The target is a cellulose binding domain-containing protein from Streptomyces.

Target sequence: SSPSPSGAAPSRTARPSRTADPTPEPDPEPQGTSSGAAETPGADPPAACQVDYDVLNQWPEGYQAAVTVTTRHTLDGWRVAFTVPEGHRVTHMWDASVHQTGGRVTATAADYNAAVAAGGHLSFGFLTARQGSDTRAYDFTLNGRVCEVA

Starting minibinder sequence: QEFDEEKLMSKLSPGQRKKVLEIIKEKLRKNPPYPKFTDEEFEFFSENGISPEEAILFFYYLRAQ

Here is the predicted structure of the unmutated complex.
Amino acid sequence: SSPSPSGAAPSRTARPSRTADPTPEPDPEPQGTSSGAAETPGADPPAACQVDYDVLNQWPEGYQAAVTVTTRHTLDGWRVAFTVPEGHRVTHMWDASVHQTGGRVTATAADYNAAVAAGGHLSFGFLTARQGSDTRAYDFTLNGRVCEVA
Amino acid sequence: QEFDEEKLMSKLSPGQRKKVLEIIKEKLRKNPPYPKFTDEEFEFFSENGISPEEAILFFYYLRAQ
């Protein structure tokens, strides 16, 4: 049912989404965005989305992060893509299904959180295995549109 | 990378099991979007052989019950 975790994990279990095996699911392509506006000087259009990336906990071999995305537009389904440093492997994700190819990670809505009102937000959390201390995530898109990072 | 509650709990005395569960269930009762543990809580888990990853996985395991 809708309270189930993302489509990668059964409901009512503690199991996260599958380890992010590389699945050949392409990132959403960026759409042609704002840049063609002739020119109201100093006025860029508002971003389609804004991302709050929060590293909640870390330890030598990994870290826990949460992503909250605020959308200007109503969504009925979403896919958030982002990049993690080379060698980082997303091992678990909750509230979204995970795919990862190299450093590119895609989080796809579960059934229960796919509908998001304009001005609303979506969120998911994940664990990442790594060596070193880097916890970055960058180049966020929502359904192919580039997000501002807060 | 499936969480194994029985394996984790087998290393703990009944009193330790109760305390570990109390901490995680208290977090769940607050209904947060994500588990966030204090340094003191992580230290307690470490004293009981529970890694940060295991504590976070245990939270999500119990949330799904």

All structures and effects on binding described here were predicted by computation, not measured.

## Candidate 1: L57I

Variant L57I, modelled against the target, showed a gain in affinity and became the running best. In the binder's fourth helix, leucine had packed against target H92 and W94. Isoleucine kept these contacts and also reached target L127, while binder E53 gained a hydrogen bond to target W59 and binder I56 met W94. The branched side chain may have fitted this largely nonpolar strand surface a little differently.

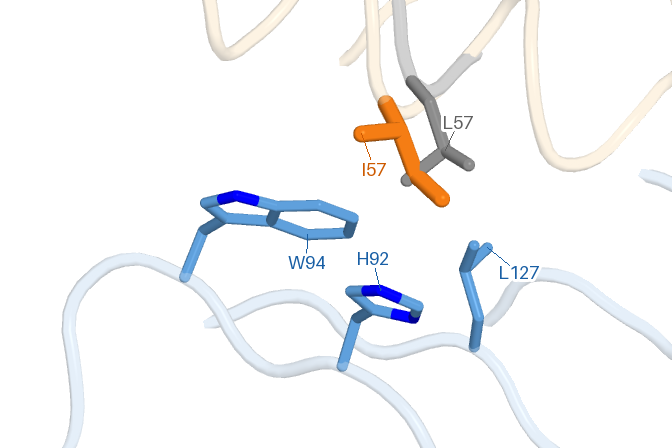
L57I beside target H92, W94 and L127, with the old side chain gray, the new one orange and target residues blue. These views use one predicted model apiece and draw its polar contacts as dashes; some don't hold up in repeat predictions, and the text doesn't count them.

## Candidate 2: K36T

The K36T variant brought no predicted gain or loss and was set aside. Lysine, in a binder loop, had only grazed target L56 and N57. The shorter threonine rested against L56, but that contact apparently added little.

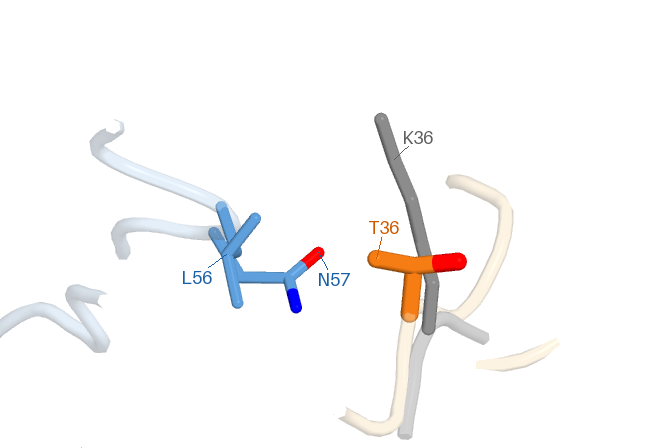
K36T with target L56 and N57.

## Candidate 3: P35Y

For P35Y, the predicted strength of binding shrank, and proline stayed. The backbone of this loop residue had hydrogen-bonded to target Q64. Tyrosine lost the bond and only brushed target L56, N57 and Q64, although binder K36 settled against L56. Proline's ring restricts the backbone, so it may have been holding the loop in a useful shape.

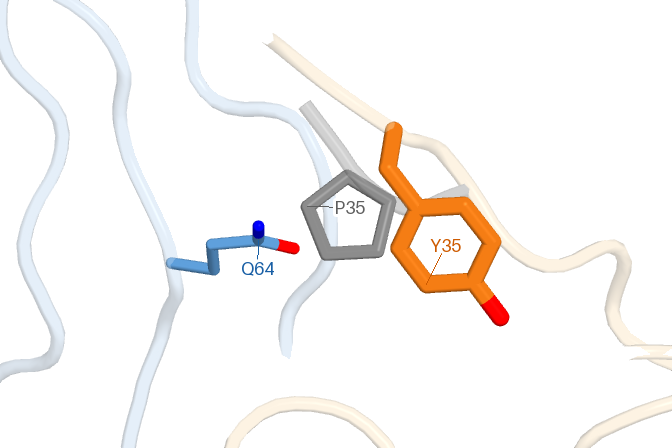
P35Y with target Q64.

## Candidate 4: E53L

E53L weakened the computed affinity and was dropped. Glutamate, in the fourth helix, had packed on target W59 and hydrogen-bonded to it. Leucine lay against target L127 instead, the binder shifted, and its I56 lost contact with target W94. The bulky nonpolar branch may have been hard to accommodate without disturbing the helix's placement.

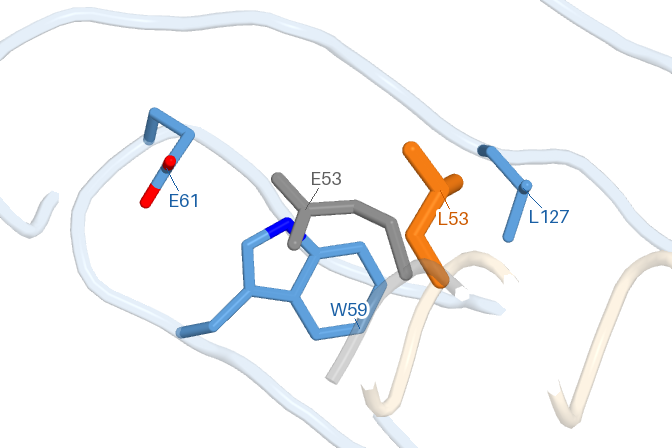
E53L with target W59, E61 and L127.

## Candidate 5: Y34H

With Y34H, predicted binding went up, and the mutation joined L57I in the running best. This loop tyrosine had covered target L56, A66, F124 and G125 and hydrogen-bonded to S123. Histidine kept the bond and the packing on A66 and F124. A smaller polar ring may have suited the site, though the shorter reach did not itself explain the gain.

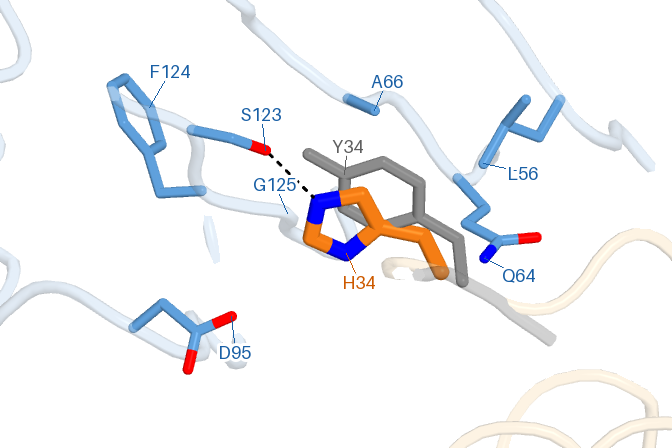
Y34H with target residues including L56, A66, S123, F124 and G125.

## Candidate 6: K36R

Once K36R was introduced, the binder was predicted to be neither tighter nor weaker, so lysine remained. Where lysine had skimmed target L56 and N57, arginine packed on L56 and formed a salt bridge with target D54. Charge pairs at an interface's edge compete with water, which could explain the lack of benefit.

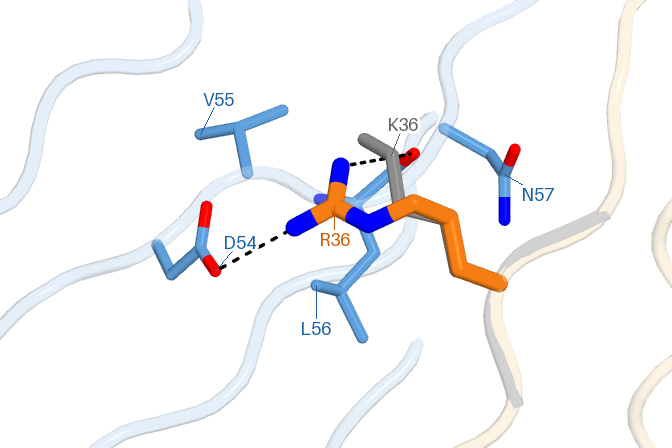
K36R with target D54, V55, L56 and N57, the old binder laid onto the new pose.

## Candidate 7: P35D

Variant P35D showed a large loss in predicted affinity and was discarded. Aspartate preserved the backbone hydrogen bond to target Q64, but neighbouring binder H34 lost its bond to target S123 and its packing on A66 and F124. This suggested that proline helped position H34, a job that a flexible, charged replacement did poorly.

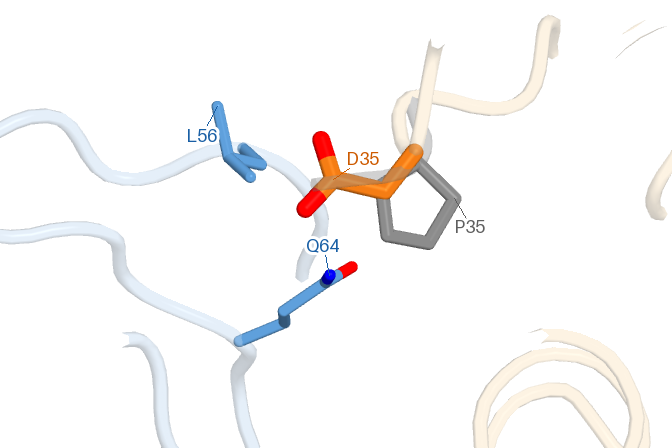
P35D with target L56 and Q64.

## Candidate 8: I57L

The I57L reversion made no difference to modelled binding, and isoleucine was retained. Leucine still met target H92 and W94 but not L127. Binder E53's hydrogen bond to target W59 and binder I56's contact with W94 also disappeared. Undoing the first candidate's contacts thus cost nothing evident, casting doubt on isoleucine's advantage once H34 was present.

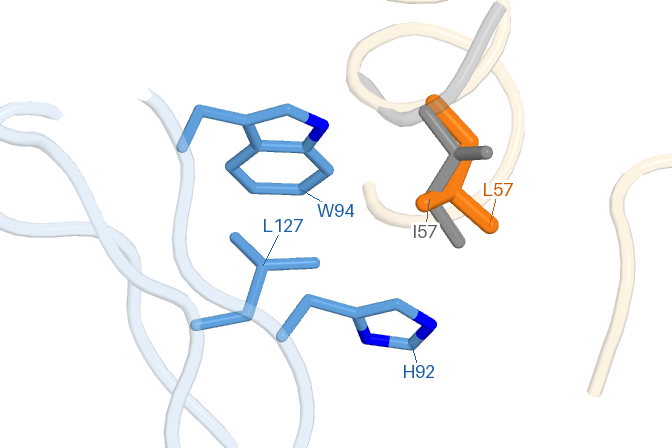
I57L with target H92, W94 and L127.

## Candidate 9: P52F

For P52F, the computed strength of binding persisted, and the running best stood. Proline in the fourth helix had packed on target W59, and phenylalanine did the same. The larger ring found no new partner, so the extra bulk seemed tolerated but unneeded.

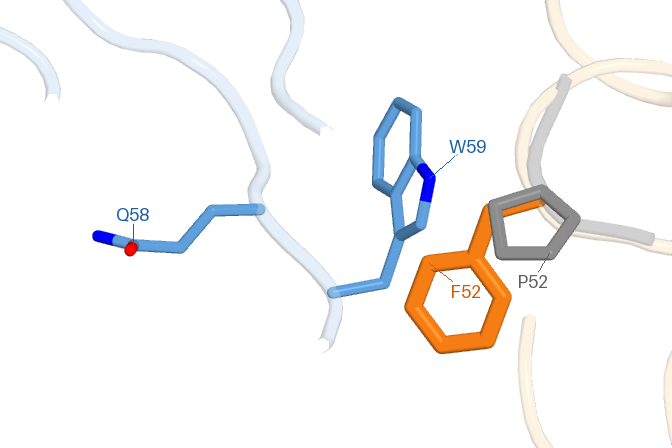
P52F with target Q58 and W59.

## Candidate 10: F42M

F42M improved the predicted affinity and was carried forward with L57I and Y34H. Both side chains, projecting from the binder's third helix, packed against target N57, so the contacts did not explain the gain. Flexible methionine may have fitted around the asparagine more easily than a rigid ring.

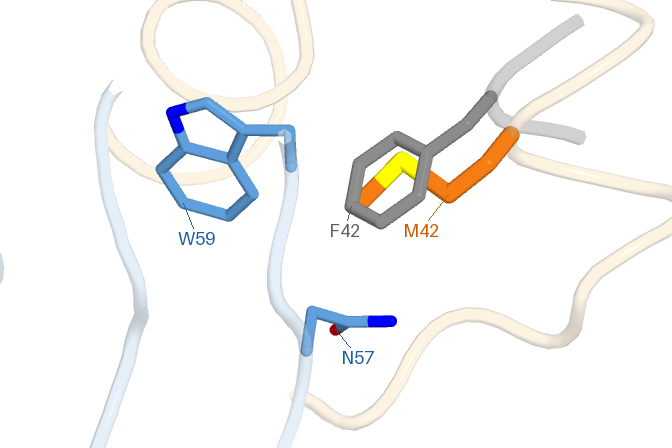
F42M with target N57 and W59.

## Candidate 11: S10A

With S10A, predicted binding was flat, and the mutation was not kept. Neither serine nor alanine at this position in the binder's first helix made a lasting contact with the target. Alanine generally favors helices, but no benefit showed at the interface.

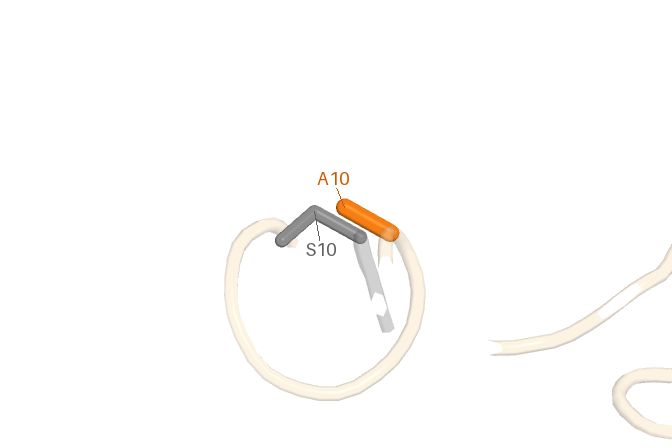
S10A, with no target residue close enough to be drawn.

## Candidate 12: K36R

When K36R was introduced alongside M42, modelled binding was neither tighter nor weaker, and lysine stayed. Lysine now packed on target L56. Arginine kept that contact and again paired with target D54, this time with a shift in the binder's position. The salt bridge still appeared to add nothing.

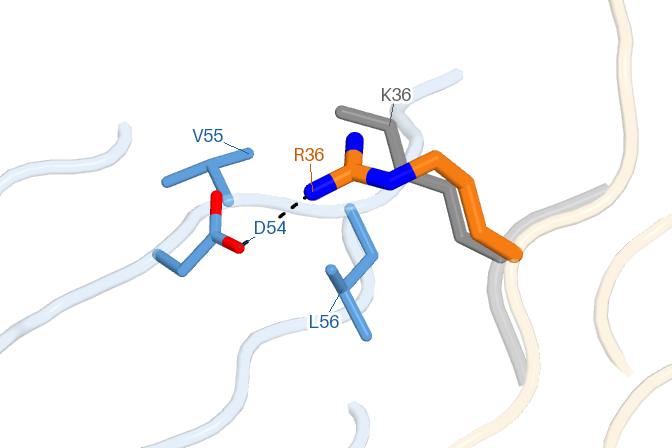
K36R with target D54, V55 and L56, the old binder laid onto the new pose.

## Candidate 13: I56R

Variant I56R showed a loss in computed affinity and was dropped. Isoleucine in the fourth helix had sat among target W59, Q64, W94 and L127. Arginine added hydrogen bonds to target N57 and Q64, and binder Q1 reached target H92. However, arginine left W94, and binder I57 lost target L127. The new bonds probably could not repay the cost of placing a long, charged side chain in this mostly nonpolar patch.

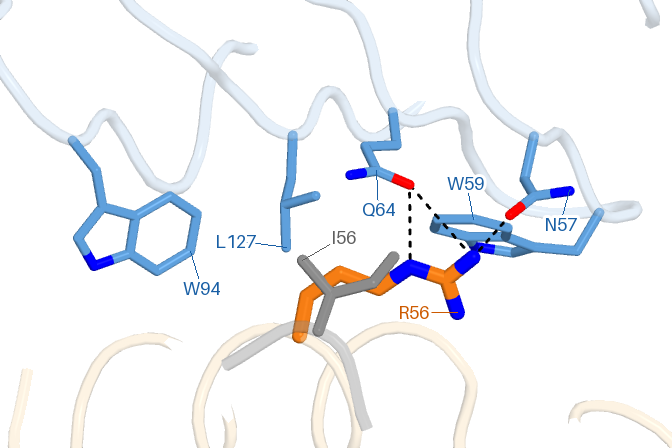
I56R with target N57, W59, Q64, W94 and L127.

## Candidate 14: E53A

The E53A variant neither gained nor lost predicted affinity and was not adopted. Glutamate had hydrogen-bonded to target W59 and packed on W59 and L127, whereas alanine hardly reached either. Those contacts therefore looked dispensable, and the earlier loss with leucine more likely reflected its bulk and the accompanying shift.

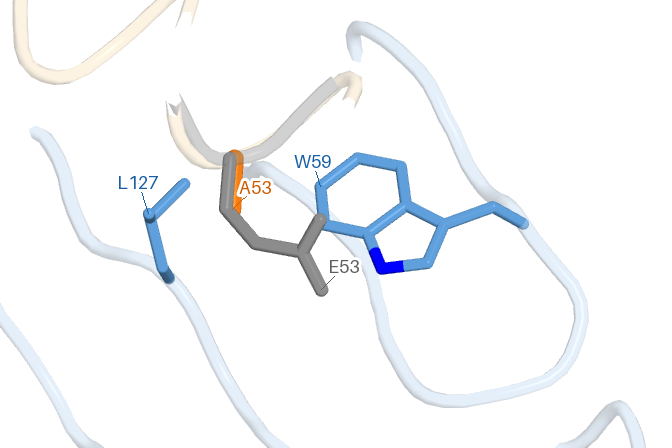
E53A with target W59 and L127.

## Candidate 15: I56V

For I56V, the predicted strength of binding held, and isoleucine remained. The shorter valine gave up target W59 but still packed on Q64, W94 and L127. Set beside the arginine result, this suggested that compact, nonpolar character mattered more here than reaching W59.

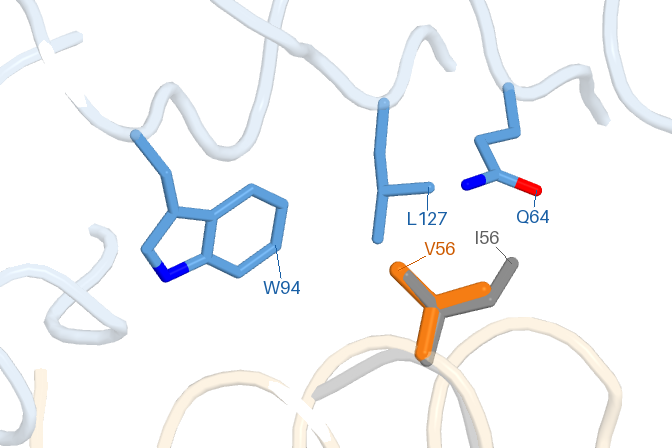
I56V with target Q64, W94 and L127, the old binder laid onto the new pose.

## Candidate 16: R63E

R63E left the modelled affinity as it was and was set aside. Arginine in the fourth helix had formed a salt bridge with D95 in a target loop, while glutamate made no steady contact. Even reversing the charge was tolerated, so this pairing probably contributed little.

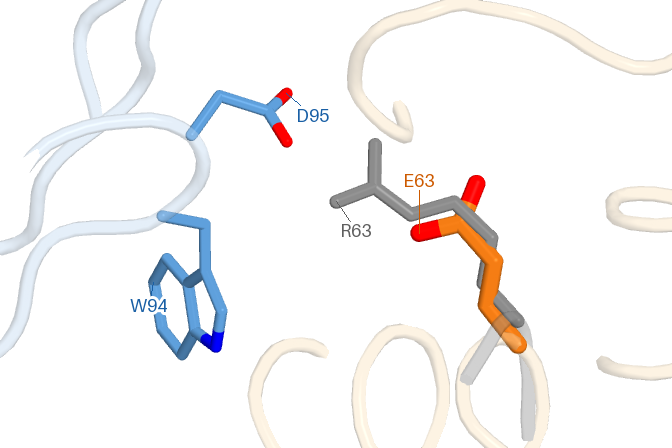
R63E with target W94 and D95.

## Candidate 17: Y60E

With Y60E, predicted binding was sharply down, and tyrosine stayed. Its ring, on the fourth helix, had packed against target W94. Glutamate still touched W94, but binder H34 lost its hydrogen bond to target S123. A carboxylate was probably a poor substitute for an aromatic ring against tryptophan, and the disturbance seemed to reach the binder's loop.

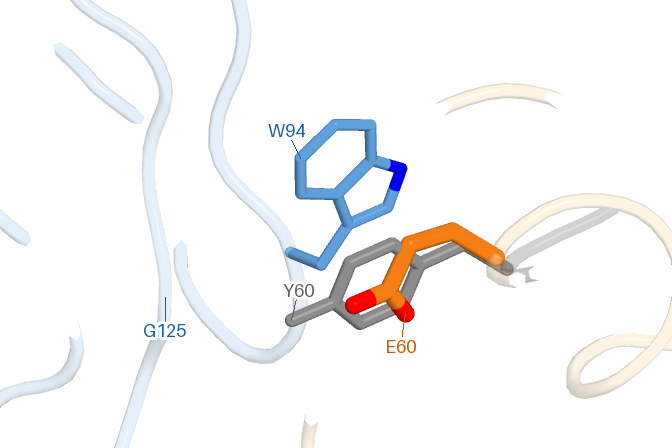
Y60E with target W94 and G125.

## Candidate 18: I57L

Once I57L was introduced into the design carrying M42, it was predicted to bind neither more tightly nor more weakly, and isoleucine was kept. Leucine held target H92 and W94 and gave up L127, with no losses elsewhere. Either nonpolar side chain again seemed adequate.

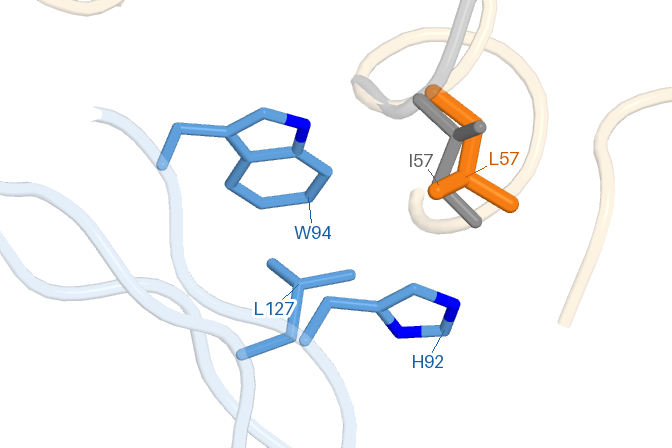
I57L with target H92, W94 and L127.

## Candidate 19: P35M

Variant P35M showed a loss in predicted affinity and was discarded. Methionine kept the backbone hydrogen bond to target Q64, so the contacts offered no explanation. With aromatic, acidic and flexible nonpolar replacements all faring worse, proline's constraint on the loop was the likeliest common factor.

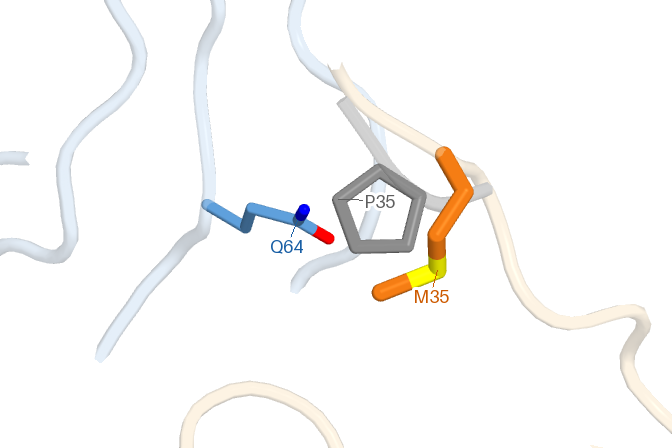
P35M with target Q64.

## The overall best design

The best design came from candidate 10 and carried L57I, Y34H and F42M. It was predicted to bind far better than the starting design, with a confidently modelled interface.

Final sequence: QEFDEEKLMSKLSPGQRKKVLEIIKEKLRKNPPHPKFTDEEMEFFSENGISPEEAIIFFYYLRAQ

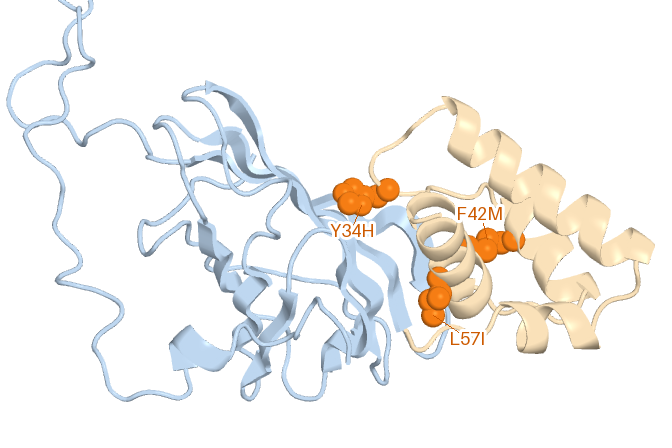
The final complex, with the target pale blue, the binder pale orange and the side chains that differ from the start as orange spheres.

## What the target wants from a binder

The predictions favored covering the target's strand surface with a shaped loop and a largely nonpolar helix face. In the binder's loop, they favored histidine over tyrosine at 34, bonded to target S123 and packed on A66, F124 and G125, followed by proline at 35 with its backbone bonded to target Q64. Methionine was preferred to phenylalanine at binder position 42, against target N57.

On the fourth helix, they favored isoleucine or valine at 56 against target Q64, W94 and L127, and tyrosine at 60 against W94. Position 57 suited isoleucine or leucine against target H92 and W94, with isoleucine's edge seen only in the starting design.

Binder positions 10, 36, 52 and 63 tolerated the substitutions tried, and neither salt bridge, to target D54 or D95, showed a predicted benefit. Position 53 accepted glutamate or alanine, but leucine was disfavored. The other changes to avoid were replacing binder P35 and putting a charged side chain at 56 or 60. The largest predicted losses, P35D and Y60E, both introduced an acid and both cost binder H34 its hydrogen bond to target S123.